Student: The target is a Rieske domain-containing protein from Planctomycetota: MSEFQRVASVDDIAPGERIAAIVDDVPVLVLRVGDNYYCIEDVCTHDGQPLTDGPLEGNEITCPRHGARFDVTSGAALSMPAFEAVPTYEVKIEDGAVLVSVT

The starting nanobody is: QVQLQESGGGLVQAGGSLTLSCAVSGLTFSLYPMGWFRQAPGKEREFVAAIAMYGGYTYYTDSVKGRFTISRDNAKNTVFLQMNSLKPEDTAVYYCAAARIFSRSGLRREEEYDYWGQGTQVTVSS

Backbone model:
């Protein structure tokens, strides 16, 4: 049902940072907030461009092109110009590895 | 089977121009950041330019900024490097690369790239 793929070790992602990956043709960001890991699609829903290098403050990532903000825990759009949520995906930690499922 | 194939290298006079191409197969190309690296004889391979997935962001090493332009044609699965105002210091084997798992930033480190071409020689005569 859910097929998890390893994208990193837990220590590859510093707190407040992210790693980008393409998992089964889905571009994702895996973000570390404190000791929690979240995964969103690497896309700003306003213009379709990547969120990869967006500033991350707490649970909020900002699109570097036009400043749209998204909650990384839920994908919710928090400010104009975006109004659609970004897709989120399951993350689990297994034996020090960060695994992601996009199915 | 992922394949990256560079072309367009050759011998050119200083001040001249060349366009490098890199044809990509075995990937959903538009999703992958692409980079160009170069290696001169006896030197470590160094970053030249990168372009983000879809093509929204581009990055350059300082020595080529304003002279080189990276671009991509997602319909043809091809990334390009337009090289203008070439200098003898630009002489190198140029490599195309694609990244699957990478940290944020401009994709400047070769260890961020997972797939590599065989390289194409560019020689700039004085």
């Amino acid at each position: 049902m859910s097929e998890f793929q390893r994208v990193a070790s837990v220590d590859d992602i510093a707190p407040g940072e992210r790693i980008a990956a393409i998992v089964d043709d889905v571009p994702v960001l895996v973000l570390r907030v404190g000791d929690n890991y979240y995964c969103i699609e690497d896309v700003c829903t306003h213009d379709g461009q990547p969120l990869t290098d967006g500033p991350l403050e707490g649970n909020e990532i900002t699109c570097p092109r036009h400043g749209a903000r998204f909650d990384v825990t839920s994908g919710a759009a928090l400010s104009m110009p975006a109004f659609e949520a970004v897709p989120t995906y399951e993350v689990k930690i297994e034996d020090g590895a960060v695994l992601v499922s996009v199915t | 089977q992922v394949q990256l194939q560079e072309s367009g290298g050759g011998l050119v006079q200083a001040g001249g121009s060349l366009t490098l191409s890199c044809a990509v197969s075995g990937l959903t190309f538009s999703l992958y950041p692409m980079g160009w690296f170069r290696q001169a004889p006896g030197k470590e391979r160094e970053f030249v330019a990168a372009i983000a997935m879809y093509g929204g962001y581009t990055y350059y090493t300082d020595s080529v900024k304003g002279r080189f332009t990276i671009s991509r044609d997602n319909a043809k699965n091809t990334v390009f490097l337009q090289m203008n105002s070439l200098k003898p210091e630009d002489t190198a084997v140029y490599y195309c690369a694609a990244a699957r798992i990478f940290s944020r930033s401009g994709l400047r480190r070769e260890e961020e790239y997972d797939y590599w071409g065989q390289g194409t020689q560019v020689t700039v005569s004085s």

Tutor: Every structure and binding effect here comes from computer prediction, not measurement.

Student: Numbering each chain sequentially, take Phe102Trp/Arg104Pro/Ser105Arg in the binder's CDR3. Phe102 packs and pairs backbones with target Ala20, Arg104 salt-bridges target Glu17 and lies against like-charged Arg18, and Ser105's backbone hydrogen-bonds to target Asp53. Is this predicted to improve on the start?

Tutor: No, it is a large predicted step backward. Trp102 adds target Ala21 and Ile22, but Pro104 keeps only Arg18, Arg105 finds no steady partner, and binder Arg100 loses its bond to target Gln5. The lost polar contacts may outweigh the extra packing.

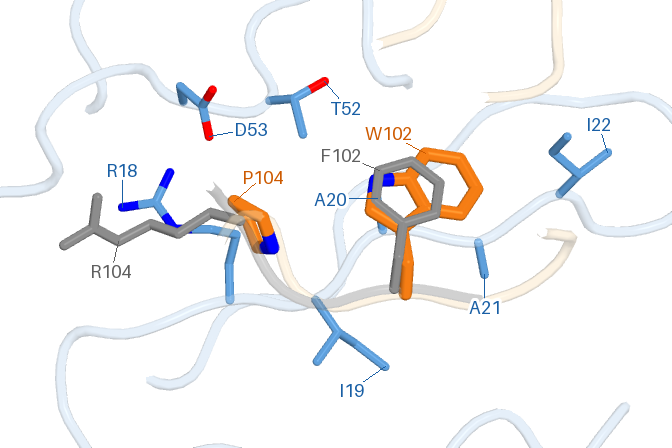
Phe102Trp/Arg104Pro near target Arg18, Ala20 and Ile22, with old side chains gray, new ones orange and target residues blue. Only one of the repeated predictions is pictured each time, with dashes for its possible hydrogen bonds; the discussion ignores those that don't recur across predictions.

Student: Leu31 in CDR1 touches target Ile22, Asp25 and Pro27, while Ile101 touches Val7 and Ile19. Would Leu31Tyr/Ile101Tyr/Phe102Trp tighten or loosen the grip?

Tutor: Loosen it greatly, the prediction says. Tyr31 retains only target Pro27, Tyr101 trades Val7 for Ala21, and Trp102 adds Ile22. Binder Tyr32 gains a bond to target Asp25, while Arg100 loses Gln5. Three larger side chains may fit poorly together in this pose.

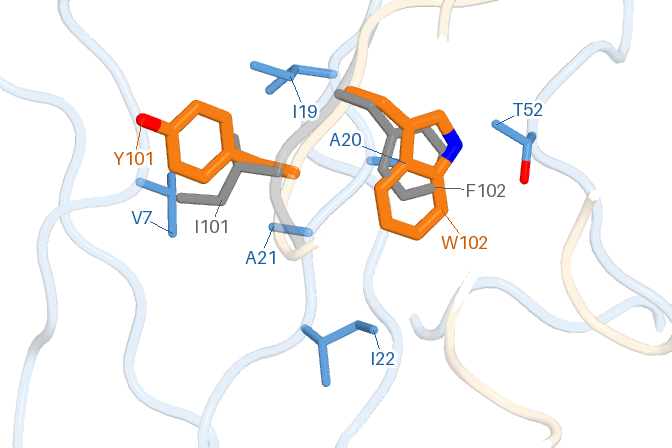
Ile101Tyr/Phe102Trp beside target Val7, Ile19 and Ala20.

Student: Say we engineer Tyr54Phe/Phe102Gly/Arg104Ser, changing those Ala20 and Glu17 partners plus a CDR2 tyrosine that grazes target Pro27 and Gly48 through Pro50. Gain, loss or no real change?

Tutor: A large predicted loss, with no reliable pose. Removing both the ring at 102 and the salt bridge plausibly leaves CDR3 too little to hold.

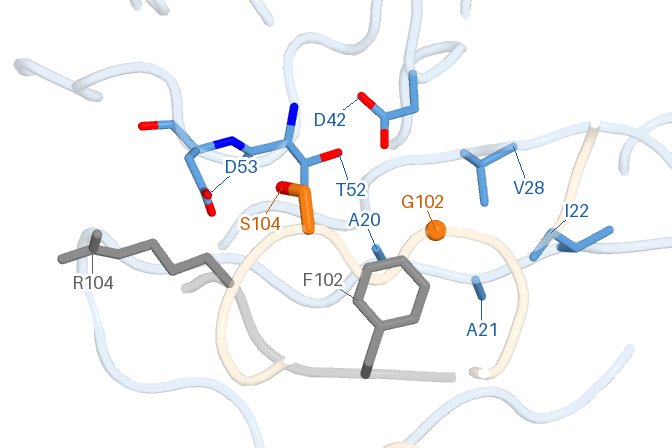
Arg104Ser/Phe102Gly overlaid on the earlier pose, near target Ala20, Thr52 and Asp53.

Student: Met53 in CDR2 rests on target Pro27, Asp42 and Pro50. Does Leu31Tyr/Met53Gln/Arg104Pro improve on the incumbent, still the starting design?

Tutor: Yes, it is a predicted improvement and becomes the incumbent. Tyr31 keeps all of leucine's partners, Gln53 touches target Pro50 and hydrogen-bonds to Thr52, and Pro104 meets Arg18, Thr52 and Asp53. Binder Arg100 loses target Gln5 but packs against Ile22. Glutamine's amide may suit this partly polar patch, though no mutation is isolated. Evidently the salt bridge from 104 is dispensable.

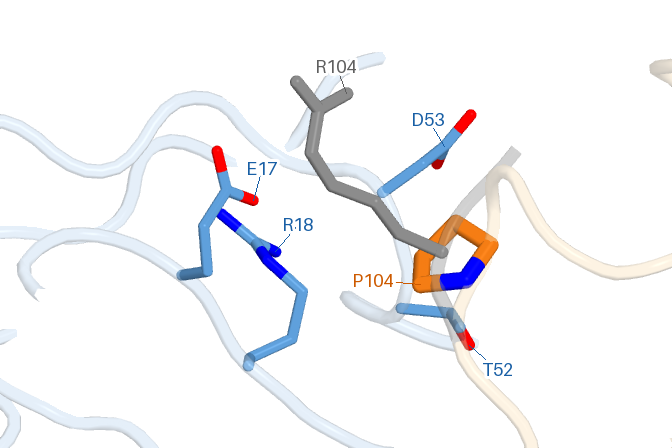
Arg104Pro among target Glu17, Arg18, Thr52 and Asp53.

Student: Binder Ala52 has no steady partner, Tyr54 now leans on target Pro50, and Phe102 holds Ala20. Would Ala52Ser/Tyr54Gly/Phe102Trp tighten or loosen the grip?

Tutor: Tighten it, by prediction, so all three carry forward. The pose shifts. Binder Ser52 and the Gly55 backbone hydrogen-bond to target Asp53, and Trp102 spreads over Arg18, Ile19, Ala20 and Thr52. Binder Ser30 gains target Pro50, Thr28 and Tyr31 leave Asp25, and Gln53's bond to Thr52 becomes packing. Gly54 makes little contact, but shedding its ring may let CDR2 settle around the aspartate.

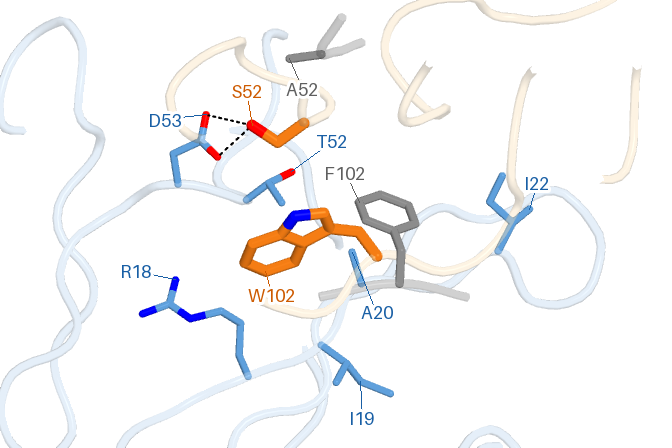
Phe102Trp/Ala52Ser with target Arg18, Ala20, Thr52 and Asp53.

Student: Say we introduce Ser30Asn/Gly54Arg/Pro104His. Ser30 touches target Pro50, Gly54 skims Pro50 and Asp53, and Pro104 now only brushes Glu17 and Arg18. Gain or loss?

Tutor: A heavy predicted loss, and no convincing placement emerges. Light contact need not mean spare room: arginine at 54 could crowd the loop and repel nearby target Arg65.

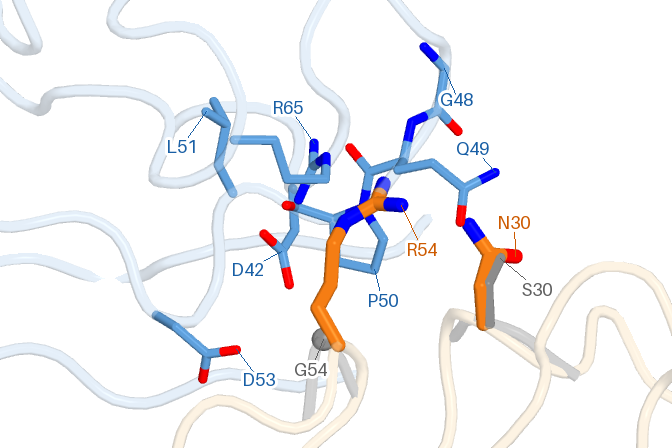
Gly54Arg/Ser30Asn overlaid on the earlier pose, near target Pro50, Asp53 and Arg65.

Student: Tyr31 sits on target Pro27, Gly56's backbone bonds to Asp53, and Trp102 covers Arg18 through Ala20 and Thr52. Is Tyr31Leu/Gly56His/Trp102Ile an improvement?

Tutor: No, a big predicted step backward, leaving the pose uncertain. Isoleucine probably cannot cover the indole's broad footprint, and histidine may strain the glycine-rich turn.

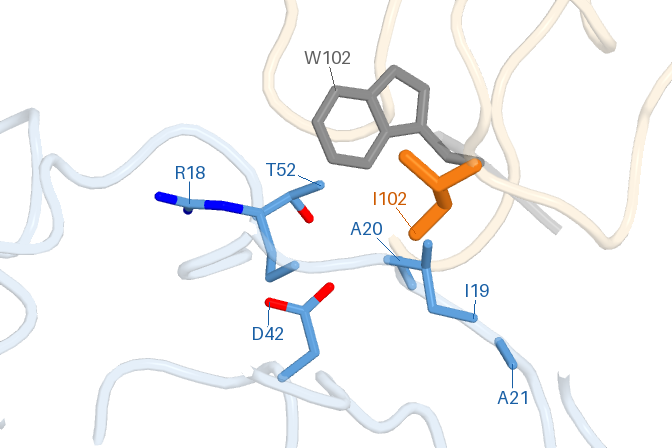
Trp102Ile overlaid on the earlier pose, near target Arg18, Ile19, Ala20 and Thr52.

Student: Would Tyr31Pro/Gly54Leu/Gly56Arg tighten or loosen things? It replaces the ring on target Pro27 and two glycines beside target Asp53.

Tutor: The modelled grip loosens sharply, with no dependable pose. Arginine near an aspartate sounds attractive, but glycine permits backbone angles that other residues resist, and this turn may need them.

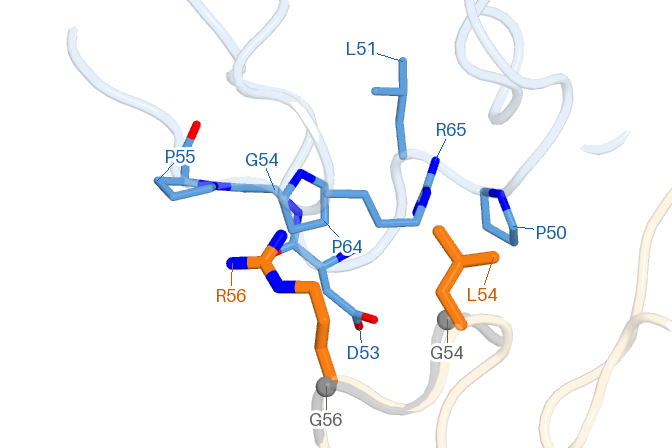
Gly56Arg/Gly54Leu overlaid on the earlier pose, near target Pro50, Asp53 and Arg65.

Student: Say we make Ser30Pro/Ser52Thr/Gln53Asn. Ser30 touches target Pro50, Ser52 bonds to Asp53, and Gln53 lies on Pro50 and Thr52. Gain or loss?

Tutor: A large computed loss. Binder Thr52 keeps the bond to target Asp53, Asn53 bonds to target Asp42 and Thr52, and Ile101 gains Ala21. However, packing on target Pro50 fades and binder Gly55 loses Asp53. The new hydrogen bonds apparently do not make up for that.

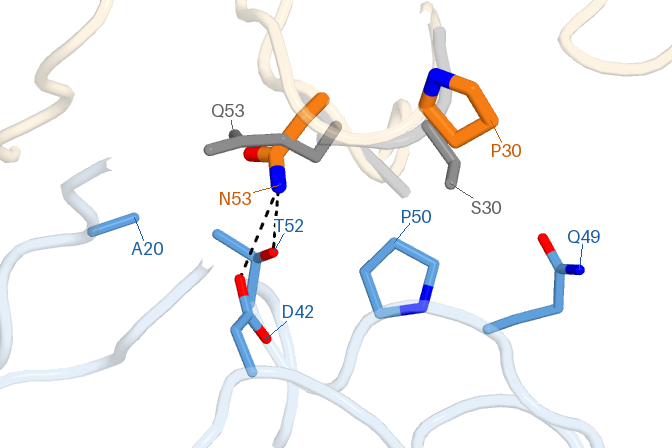
Gln53Asn/Ser30Pro near target Asp42, Pro50 and Thr52.

Student: Tyr31 and Tyr32 rest on target Pro27 and Ile22, and Gly56 bonds to Asp53. Does Tyr31Phe/Tyr32Phe/Gly56Pro beat the incumbent?

Tutor: No, it is predicted to fall far behind. Both phenylalanines keep their partners, but Pro56 merely touches target Asp53, and Gly55's bond disappears too. Proline has no backbone NH to donate, which makes it the likeliest cause.

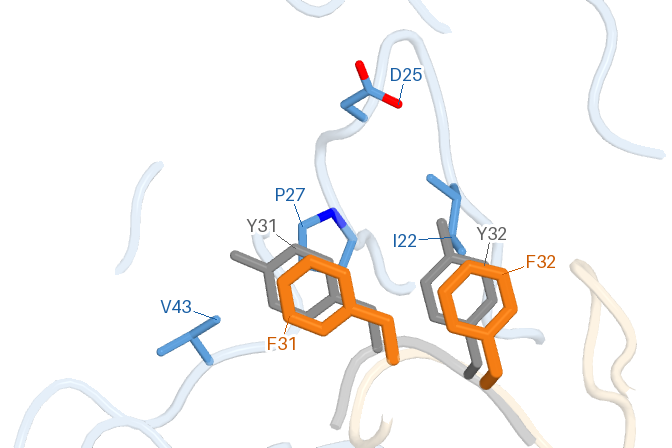
Tyr31Phe/Tyr32Phe beside target Ile22, Asp25 and Pro27.

Student: Arg100 packs and pairs backbones with target Ile22. Would Tyr31Ile/Gly56Asn/Arg100Ile, which also alters the partners of Pro27 and Asp53, tighten or loosen the grip?

Tutor: Loosen it substantially, in the prediction. Ile31 touches target Ile22 and Pro27, Asn56 keeps the Asp53 bond, and Ile100 preserves arginine's contacts. Binder Gln53 slips off target Pro50, but the contacts hardly explain so large a drop.

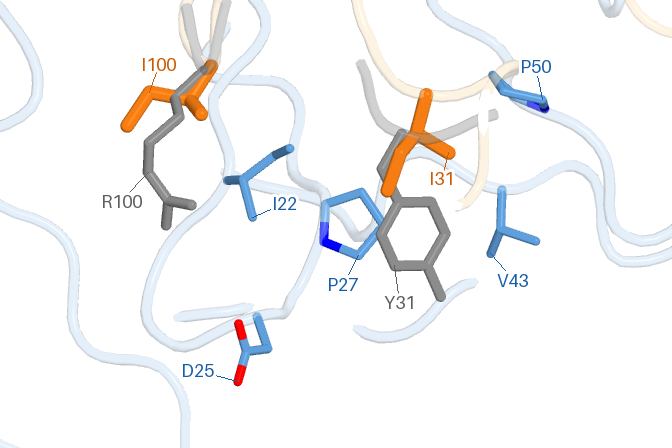
Tyr31Ile/Arg100Ile near target Ile22, Asp25 and Pro27.

Student: Say we try Tyr32Arg/Gly55Ser/Gly56Arg, replacing the ring on target Ile22 and both glycines bonded to Asp53. Gain or loss?

Tutor: A steep predicted loss. Arg32 still touches target Ile22, both backbone bonds to Asp53 survive, and Arg56 adds another. Binder Arg100 gains a bond to target Ile22 and Ile101 reaches Ala21, while Ser30 leaves Pro50. Strain in the turn could offset the additions, though the contacts do not show it.

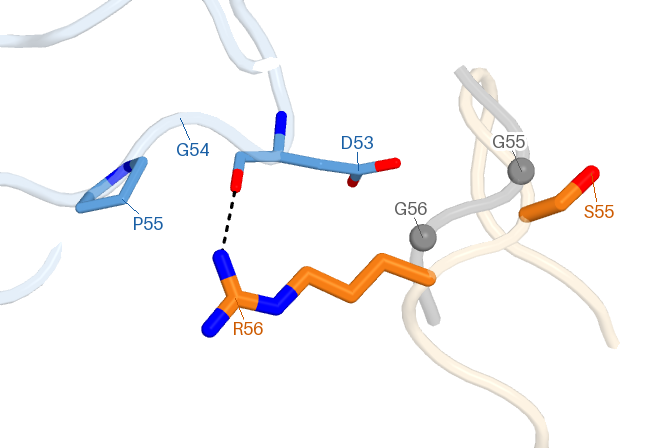
Gly56Arg/Gly55Ser beside target Asp53, Gly54 and Pro55.

Student: Is Tyr32Asp/Gln53Arg/Gly56Arg an improvement? The old residues meet target Ile22, the Pro50 and Thr52 patch, and Asp53, respectively.

Tutor: No, predicted binding is far worse, and the binder finds no clear position. Aspartate is a poor partner for a hydrophobic isoleucine, and two arginines may overcrowd CDR2.

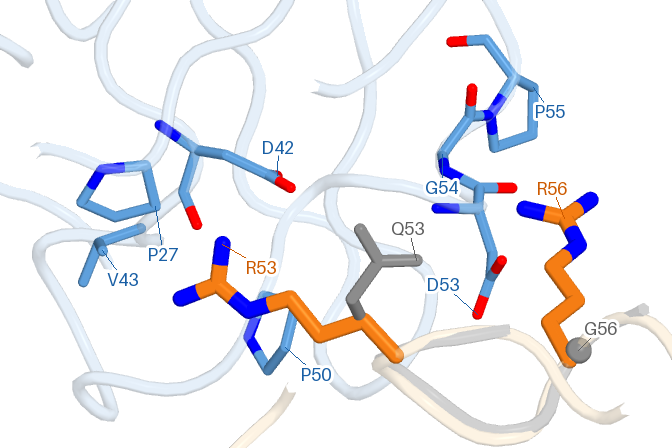
Gln53Arg/Gly56Arg overlaid on the earlier pose, near target Asp42, Pro50 and Asp53.

Student: Ile101 now just grazes target Val7, Ala20 and Ala21, while Ser105 and Leu107 have no steady partners. Would Ile101Tyr/Ser105Arg/Leu107Gly tighten or loosen the grip?

Tutor: Tighten it, as modelled, making this the incumbent. Tyr101 packs on target Ile19, Arg105 salt-bridges Glu17 and bonds to Asp12's backbone, and Pro104 settles against Glu17. Gly107 makes no steady contact. Tyr101 and Arg105 each appear in an earlier losing mutant, so the shifted pose may be what brings their partners into suitable reach.

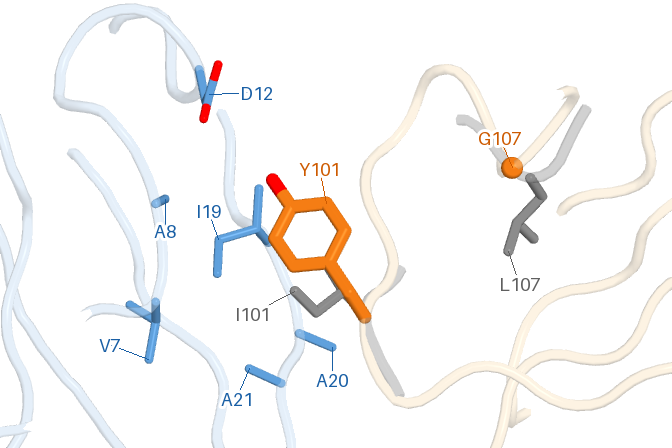
Ile101Tyr/Leu107Gly near target Val7, Asp12 and Ile19.

Student: Say we add Gly55Ser/Arg100Ser/Trp102Phe, where the old residues hold target Asp53, Ile22 and the patch around Ala20. Gain or loss?

Tutor: A major predicted loss, without a trustworthy pose. Backbone pairing remains chemically possible, but smaller side chains at 100 and 102 probably remove packing that supports it.

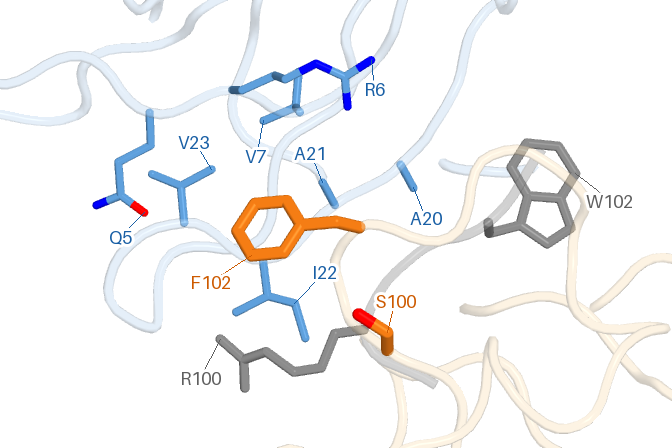
Trp102Phe/Arg100Ser overlaid on the earlier pose, near target Ala20, Ala21 and Ile22.

Student: Ser30 touches target Pro50, Gly54 skims Pro50 and Asp53, and Ser103 brushes Ile19. Does Ser30Gly/Gly54Leu/Ser103Pro improve on the incumbent?

Tutor: No, it is a long step backward in the prediction, and placement is unreliable. Leucine may crowd CDR2, while proline could distort the backbone next to Trp102.

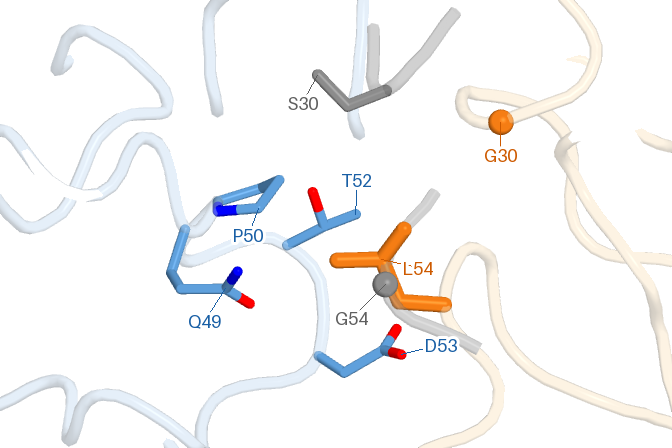
Gly54Leu/Ser30Gly near target Pro50, Thr52 and Asp53.

Student: Would Gly54Ser/Gly55Ala/Gly56Ile tighten or loosen the grip? The first glycine skims target Pro50 and Asp53, and the other two bond to Asp53.

Tutor: Loosen it markedly, by prediction. All three backbones bond to target Asp53, Ser54 also bonds to Arg65, and Ile56 reaches Pro64. Binder Arg100 adds a bond to target Ile22, but Trp102 loses Ile19 and Pro104 loses Glu17. Extra contacts in CDR2 may come at the expense of CDR3's fit.

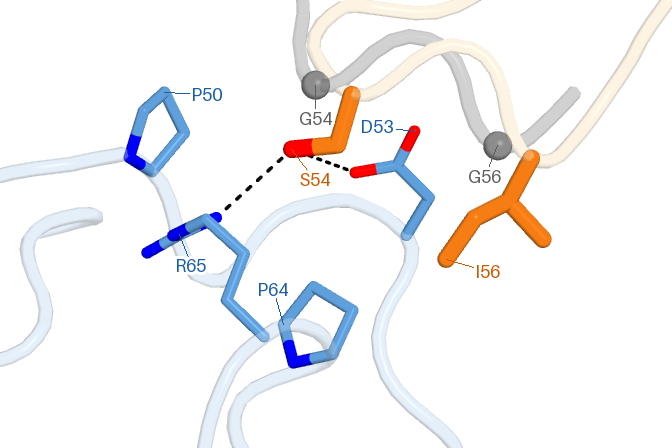
Gly54Ser/Gly56Ile near target Asp53, Pro64 and Arg65.

Student: Which design comes out best overall?

Tutor: The incumbent, carrying Leu31Tyr/Ala52Ser/Met53Gln/Tyr54Gly/Ile101Tyr/Phe102Trp/Arg104Pro/Ser105Arg/Leu107Gly. It has a confidently modelled interface and is predicted to bind far better than the start: QVQLQESGGGLVQAGGSLTLSCAVSGLTFSYYPMGWFRQAPGKEREFVAAISQGGGYTYYTDSVKGRFTISRDNAKNTVFLQMNSLKPEDTAVYYCAAARYWSPRGGRREEEYDYWGQGTQVTVSS

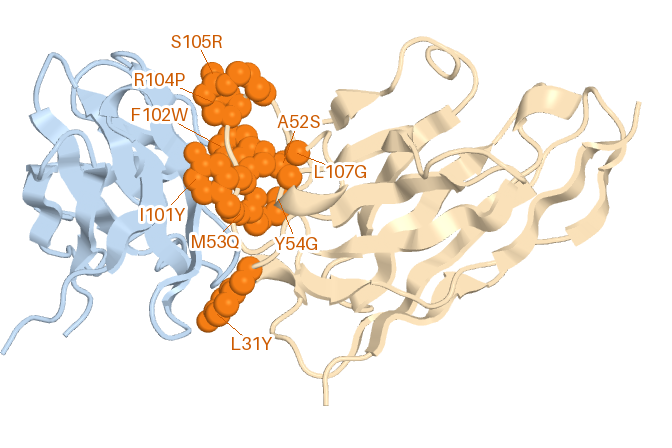
The final complex, with the target pale blue, the binder pale orange and changed side chains as orange spheres.

Student: What does this target want from a binder?

Tutor: The predictions favor a CDR3 that pairs backbones with the target's strand, binder Arg100 with Ile22 and Trp102 with Ala20. They favor broad aromatics at 101 and 102 over target Ile19 and its neighbors, with Pro104 and a positive side chain at 105 meeting target Glu17.

In CDR2, they favor a small hydroxyl at 52 and glycines at 54 through 56, letting serine and backbone bond to target Asp53 while binder Tyr57 packs against it. Binder Ser30 and Gln53 cover target Pro50, and Tyr31 and Tyr32 rest on target Pro27 and Ile22.

They disfavor bulk or proline in the glycine turn, shrinking Trp102, charge at 32, and extra hydrogen bonds that cost packing elsewhere. Since the mutations all come in groups, these preferences are inferences, and they may hold only in this pose.